Student: The target is a DUF305 domain-containing protein from Alphaproteobacteria, or possibly one domain of it: MRARITVLIATAFGIGLGSLSPALSEQQHQHQHHQPEPAGKSEEAKAFSGSMKAAMEKMHAGMMSVPESGNPDRDFLAQMIPHHQGAVDMAKAVLVSTKDQQIRNLAQSIITEQTYEIQLMHAMLDQSGNQPAATPETVK

The starting design is a 74-residue minibinder: MTDEEKEEHRRMRRPHYENLIREAERDGEHELAREFRAALDEADRTGTVEAIFAAGRYVHRVLARQLERSRAAR

A model of the two together, with the target as the first chain:
Amino acid sequence: MRARITVLIATAFGIGLGSLSPALSEQQHQHQHHQPEPAGKSEEAKAFSGSMKAAMEKMHAGMMSVPESGNPDRDFLAQMIPHHQGAVDMAKAVLVSTKDQQIRNLAQSIITEQTYEIQLMHAMLDQSGNQPAATPETVK
Amino acid sequence: MTDEEKEEHRRMRRPHYENLIREAERDGEHELAREFRAALDEADRTGTVEAIFAAGRYVHRVLARQLERSRAAR
Repeated sequence: MRARITVLIATAFGIGLGSLSPALSEQQHQHQHHQPEPAGKSEEAKAFSGSMKAAMEKMHAGMMSVPESGNPDRDFLAQMIPHHQGAVDMAKAVLVSTKDQQIRNLAQSIITEQTYEIQLMHAMLDQSGNQPAATPETVK
Repeated sequence: MTDEEKEEHRRMRRPHYENLIREAERDGEHELAREFRAALDEADRTGTVEAIFAAGRYVHRVLARQLERSRAAR
């Protein structure tokens, strides 16, 4: 199908969209030979990139704020909670813009499943951390 | 988990899983859709971790079938 490019040229695609592109165009050869992005896509891509960056920064801050307790099980749970929240936030970010039903289904599944896991991890931390027993002593 | 947390997750998972079940039905995956609905109903009835994860595994089977259909149509 590589020759369908010819079809695209012949369709009004070249008229309607091609006229938005100074890409009449490769001749509009500037210093870098780039085609301008359609404005709508550029704004949407910037918004998505900003949301992803914000989610990653929040995730990292949450993970870095977890003090080492000396108990790997607790440390795992305490770090995985903000890590999962970051994945949920990233999935929400893609749901704002995606038109791809498979990506939408995957992103919503990530949100559903990892939100439940966050609830479980909180419950596991509460269960292990709220034992005010006269426990003999350290568990080495 | 509190009763409120369990209900919150049920409200989140039910419509999403029902949508995937309907998509599977439209795609002719009738046995998969039937099994998934039974698993979802069991998760809603019992609220157990086991039942919730069992229903979640059907999500992955539906997504995998959708991807396979998409590649075949490509």

Where does it sit?

Tutor: Its first and third helices lie against a helical stretch of the target, from Q101 to A123. Every swap is in the binder, and residues numbered above 74 are the target's. All structures and binding effects here are computed, not measured.

Student: K6, in the first helix, has no steady contact with the target. Is binding lost with K6R?

Tutor: No, it's predicted to be preserved. Arginine keeps the charge and finds no partner either. The starting design remains our working design.

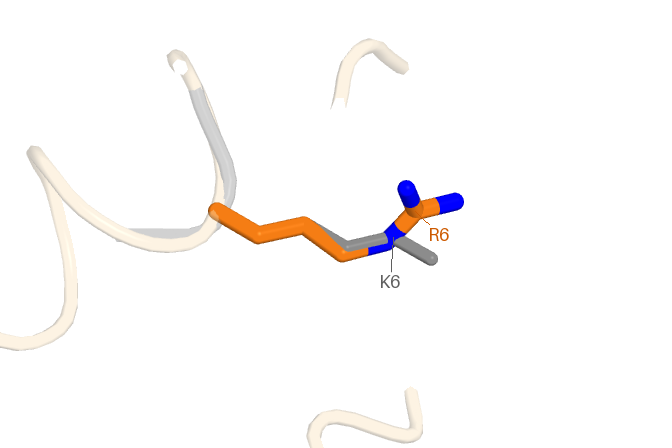
K6R, with no target residue close enough to draw; close-ups show the old side chain gray, the new one orange and target residues blue. Throughout, dashed lines are the polar contacts of just the one model drawn; the text goes by what most predictions agree on, which may be fewer bonds.

Student: L63, in the third helix, rests against N105 and L106. Is L63M deleterious?

Tutor: No, it is predicted to be neutral. Methionine keeps N105 but loses L106, while the binder's E23 settles against Q101, perhaps an even trade. Leucine stays.

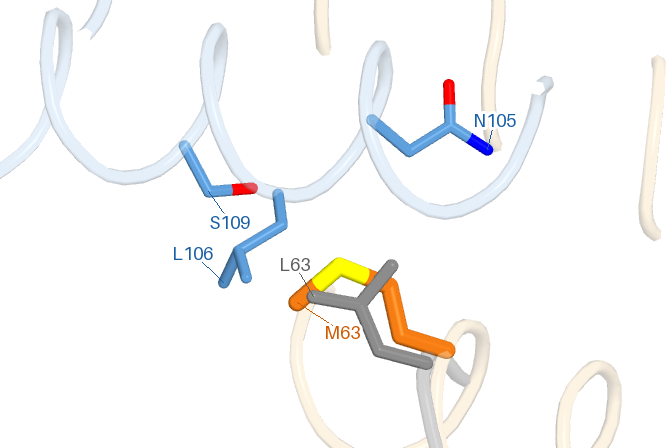
L63M beside the target's N105, L106 and S109.

Student: L20, in the first helix, leans on N105. Does L20H disrupt association?

Tutor: Yes, severely in the prediction, and no reliable bound arrangement emerges. A polar ring may be a poor substitute for compact, nonpolar leucine.

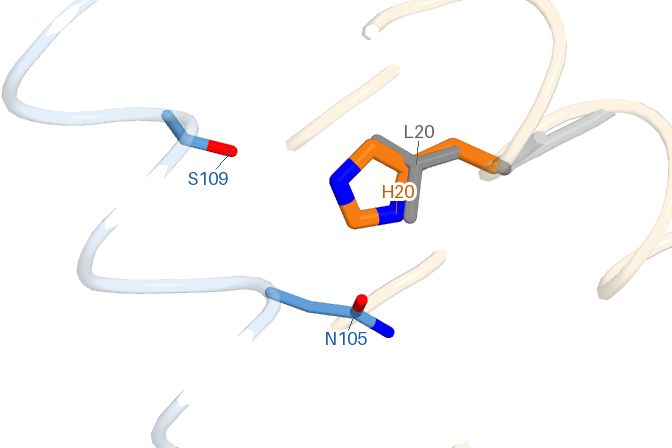
L20H laid onto the earlier design's pose, near the target's N105 and S109.

Student: E5 grazes Q119, and L63 lies on N105 and L106. Is E5N/L63Y likely to make the binder stickier?

Tutor: No, it's predicted to be less sticky. N5 rests on Q119, and Y63 adds hydrogen bonds to S109 and the N105 backbone, but the binder's Q66 loses its bond to N105. The new bonds may not repay that loss, though neither swap can be singled out.

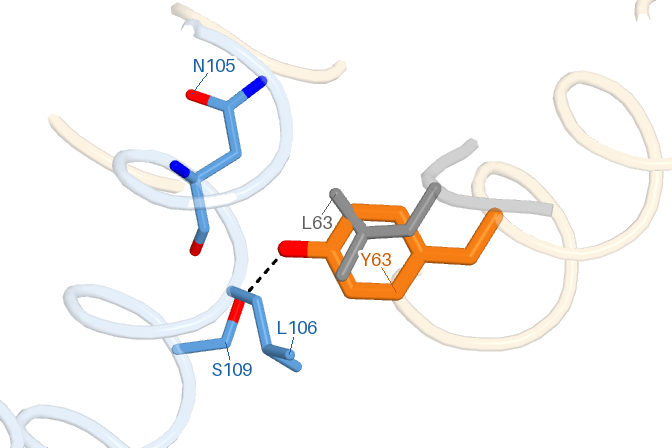
L63Y with the target's N105, L106 and S109.

Student: M12 covers I111, T112 and T115, while I52 sits against Y116. Which direction does binding move with M12L/I52Y?

Tutor: Sharply downward in the prediction, with no dependable placement on the target. Both swaps reshape nonpolar contacts, so either could be responsible.

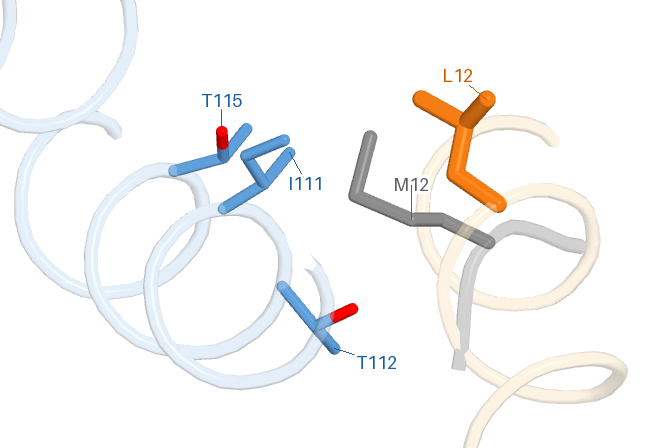
M12L laid onto the earlier design's pose, by the target's I111, T112 and T115.

Student: I52 meets Y116, and L67 only brushes Q102. Is binding lost with I52K/L67Y?

Tutor: Yes, predicted binding declines steeply, and the binder's position is again uncertain. Lysine may put a charge where nonpolar packing is needed, but the tyrosine could also matter.

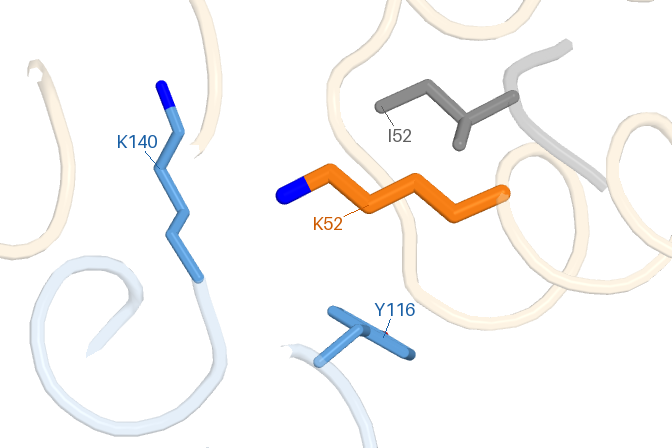
I52K with the target's Y116 and K140.

Student: V49, in the third helix, just reaches Y116 and L120. Is V49M deleterious?

Tutor: Yes, it's predicted to be. Methionine lies against L120, but the binder's M12 loses T112 and its S70 loses a hydrogen bond to Q102. The longer side chain may nudge the binder out of position.

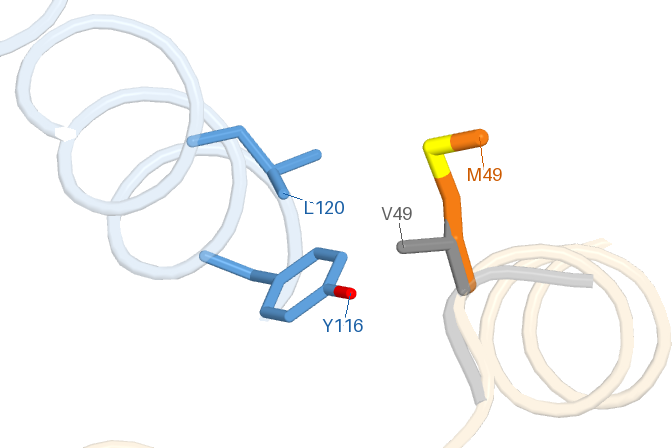
V49M near the target's Y116 and L120.

Student: V59, further along that helix, skims S109 and E113. Does V59A disrupt association?

Tutor: No, predicted association is promoted. Alanine only grazes S109, and the S70 bond to Q102 goes, but the binder's H60 now nestles against E113, its hydrogen-bond partner. Less bulk may let the helices sit closer. V59A joins the working design.

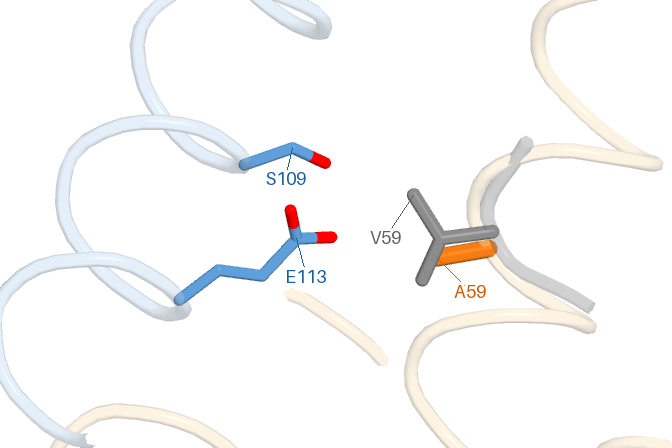
V59A opposite the target's S109 and E113.

Student: H9 hydrogen-bonds to the T112 backbone and lies against Y116. Is H9R likely to make the binder stickier?

Tutor: No, it's expected to be far less sticky. Arginine touches Y116 and Q119 but misses the T112 bond, and the binder's E5 loses a backbone hydrogen bond with Q119. Histidine's short ring probably places its donor more precisely.

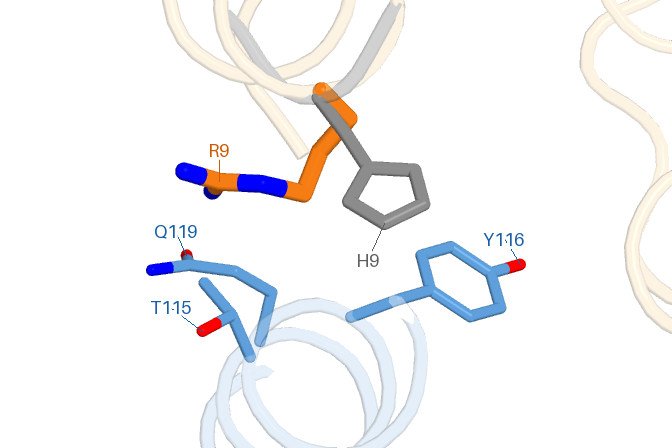
H9R with the target's T115, Y116 and Q119, the old binder laid onto the new pose.

Student: M12 spans I111, T112 and T115. Which direction does binding move with M12Y?

Tutor: Far downward, by prediction. Tyrosine loses T115, and backbone bonds from E5 to Q119 and from Q66 to Q102 disappear. A rigid ring seemingly cannot follow this surface as flexible methionine does.

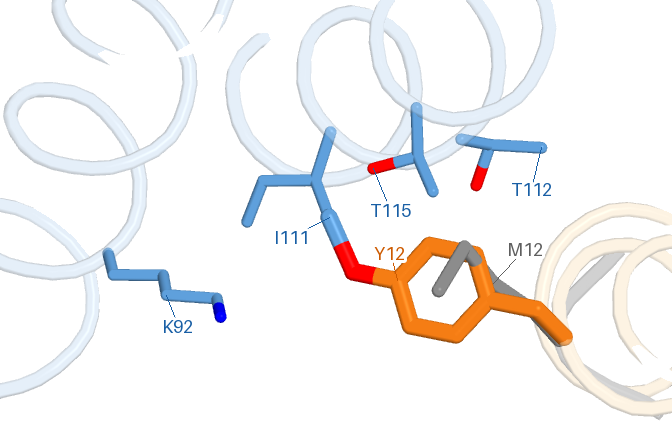
M12Y among the target's K92, I111, T112 and T115.

Student: M1, in the opening loop, lies over Y116 and Q119. Is binding lost with M1E?

Tutor: Yes, modelled binding declines. Glutamate merely brushes Q119, L120 and A123. S70 regains its bond to Q102, but E5 loses its bond with Q119. A charged side chain probably makes a poor cover for Y116.

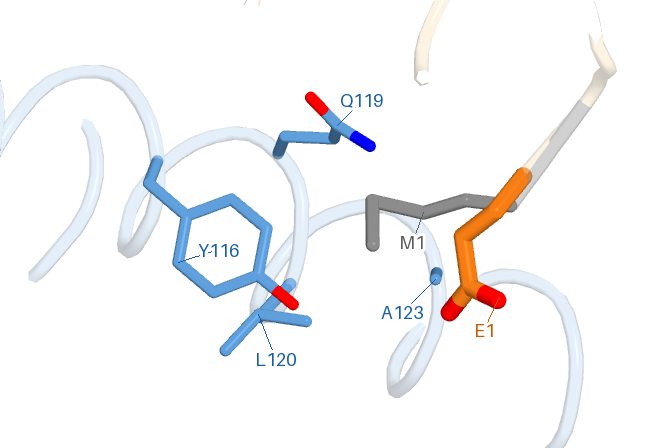
M1E near the target's Y116, Q119, L120 and A123.

Student: L63 still rests on N105 and L106. With A59 present, is L63M deleterious?

Tutor: No, here it is predicted to be advantageous. Methionine keeps both contacts and adds S109. This swap was neutral alongside V59, so alanine may have opened room for it. The working design is now V59A/L63M.

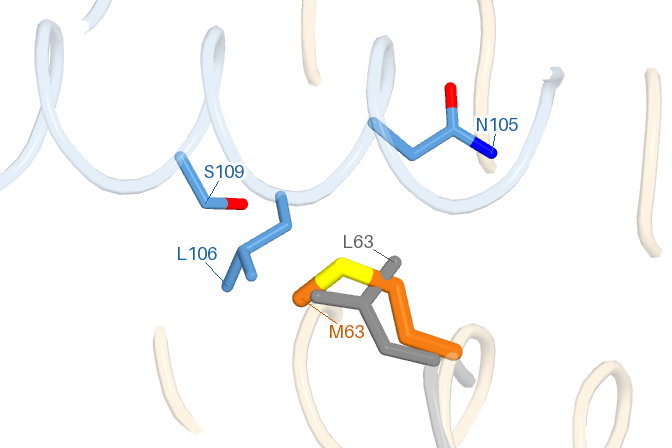
L63M in the A59 design, with the target's N105, L106 and S109.

Student: R13, in the first helix, hardly reaches T112. Does R13E disrupt association?

Tutor: Yes, predicted association is badly disrupted. Glutamate is just as marginal a contact, yet H9 loses its bond to the T112 backbone. Reversing the charge may unsettle that neighbor or bring repulsion from the target's E113.

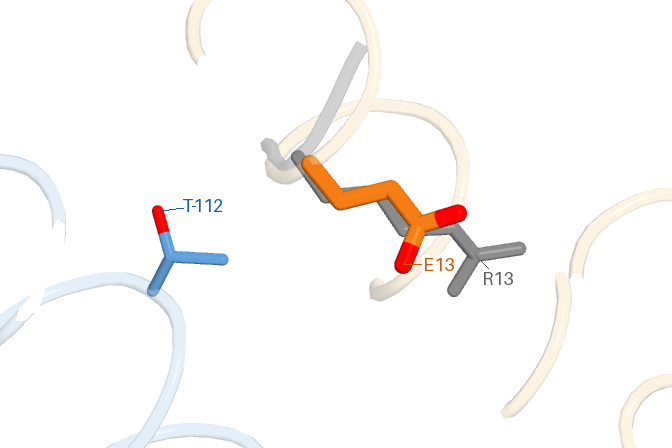
R13E near the target's T112.

Student: L20 sits against N105. Is L20F likely to make the binder stickier?

Tutor: No, much less sticky in the model. Phenylalanine keeps N105, but the binder's H16 loses N105 and trades a hydrogen bond to S109 for one to T112, while M12 loses I111. Histidine also fared poorly, so ring shape may matter more than polarity.

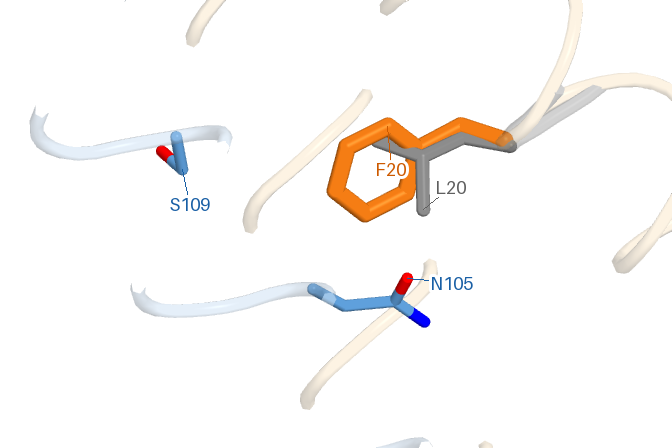
L20F with the target's N105 and S109, the old binder laid onto the new pose.

Student: V49 now rests on L120, and S70 only skims Q102. Which direction does binding move with V49W/S70Q?

Tutor: Steeply downward, as computed. Tryptophan meets Y116 and L120, and glutamine hydrogen-bonds to Q102, so the contacts don't explain the drop. Bulk at 49 would fit the V49M result, but this pair cannot establish that.

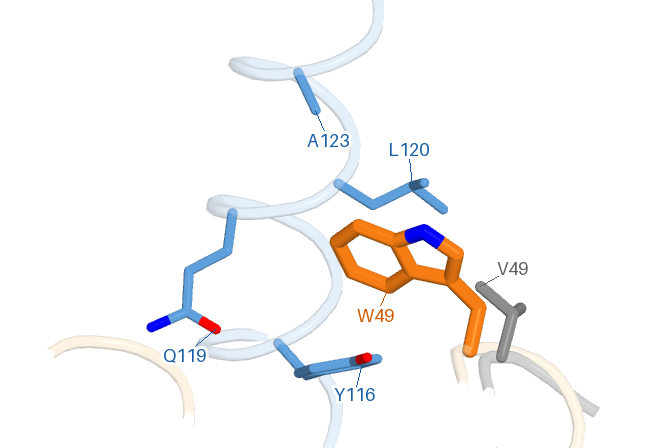
V49W with the target's Y116, Q119, L120 and A123.

Student: E5 has a backbone hydrogen bond with Q119, and L67 grazes Q102. Is binding lost with E5D/L67V?

Tutor: No, it's predicted to be gained. Aspartate keeps the bond and also lies against Q119, valine still grazes Q102, and H9 now packs against T112. Shorter side chains may allow a snugger fit, though the credit can't be divided. Both enter the working design.

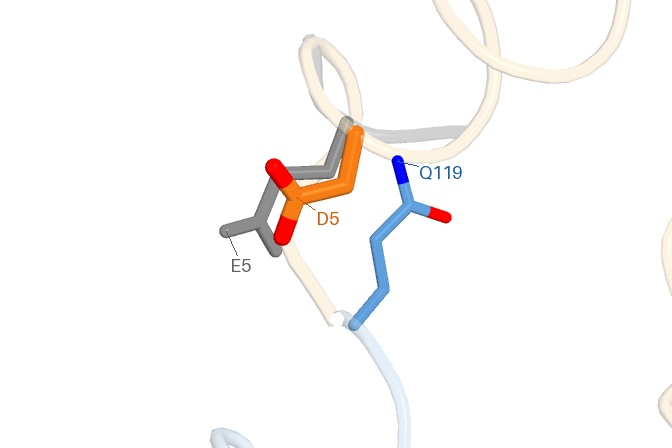
E5D beside the target's Q119.

Student: I52 still contacts Y116. Is I52Y deleterious by itself?

Tutor: Yes, strongly so in the prediction. Tyrosine keeps Y116, but H9 stops packing against T112, M12 loses I111, and the binder's F53 loses L120. The ring probably wedges the surfaces apart, and might alone account for the M12L/I52Y result.

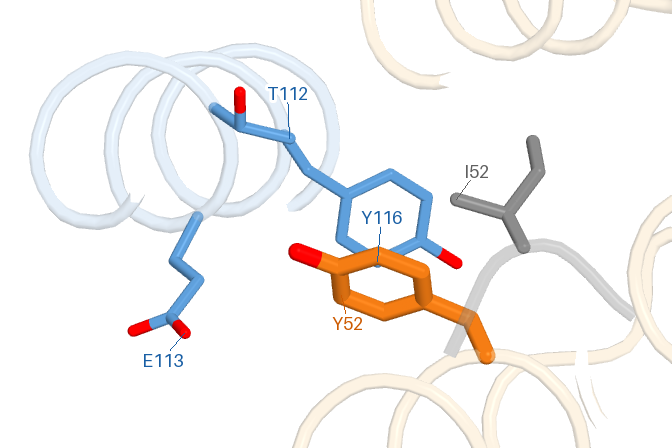
I52Y with the target's T112, E113 and Y116.

Student: D5 touches Q119 and has a backbone bond with it, while H9 bonds to the T112 backbone and contacts T112 and Y116. Does D5E/H9I disrupt association?

Tutor: Yes, predicted association is disrupted. E5 still touches Q119, I9 meets T115, Y116 and Q119, and R13 settles on T112, but both hydrogen bonds are gone. Nonpolar contact apparently cannot replace them, though the swaps aren't separated.

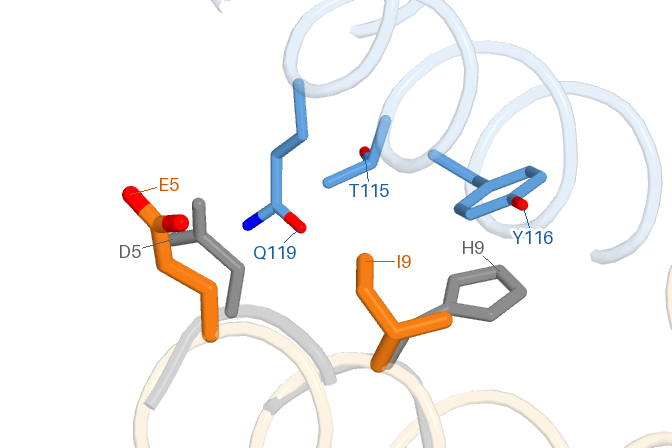
D5E/H9I with the target's T115, Y116 and Q119, the old binder laid onto the new pose.

Student: Which design is best overall?

Tutor: E5D/V59A/L63M/L67V, predicted to bind far better than the start, with a confidently modelled interface: MTDEDKEEHRRMRRPHYENLIREAERDGEHELAREFRAALDEADRTGTVEAIFAAGRYAHRVMARQVERSRAAR

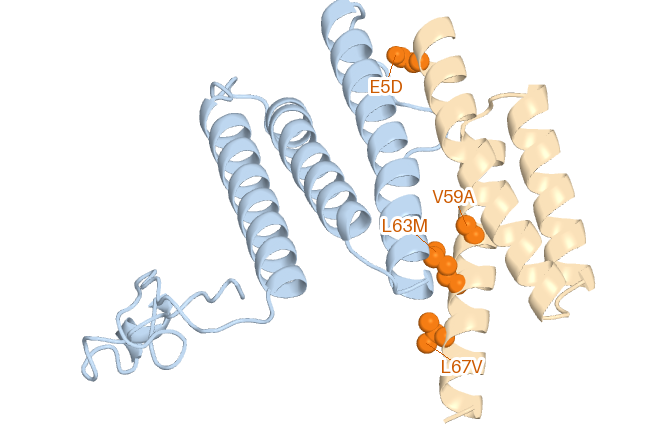
The final complex, with the target pale blue, the binder pale orange and side chains that differ from the start as orange spheres.

Student: What does this target want from a binder?

Tutor: The predictions favor nonpolar cover around the target's Y116 and L120 from M1, I52 and F53, with flexible M12 across I111, T112 and T115 and compact L20 on N105. They favor H9 bonding to the T112 backbone. H16 bonds to S109, H60 to E113, and E23, Q66 and S70 to the Q101, Q102 and N105 patch, though those roles rest mainly on the modelled structure.

The predicted gains come from modest changes: alanine at 59, methionine at 63 once that alanine is present, and aspartate at 5 paired with valine at 67. The predictions argue against rings at 12, 20 and 52, extra bulk at 49, glutamate at 1 or 13, and replacing H9. A new contact seldom helps if it costs established ones elsewhere.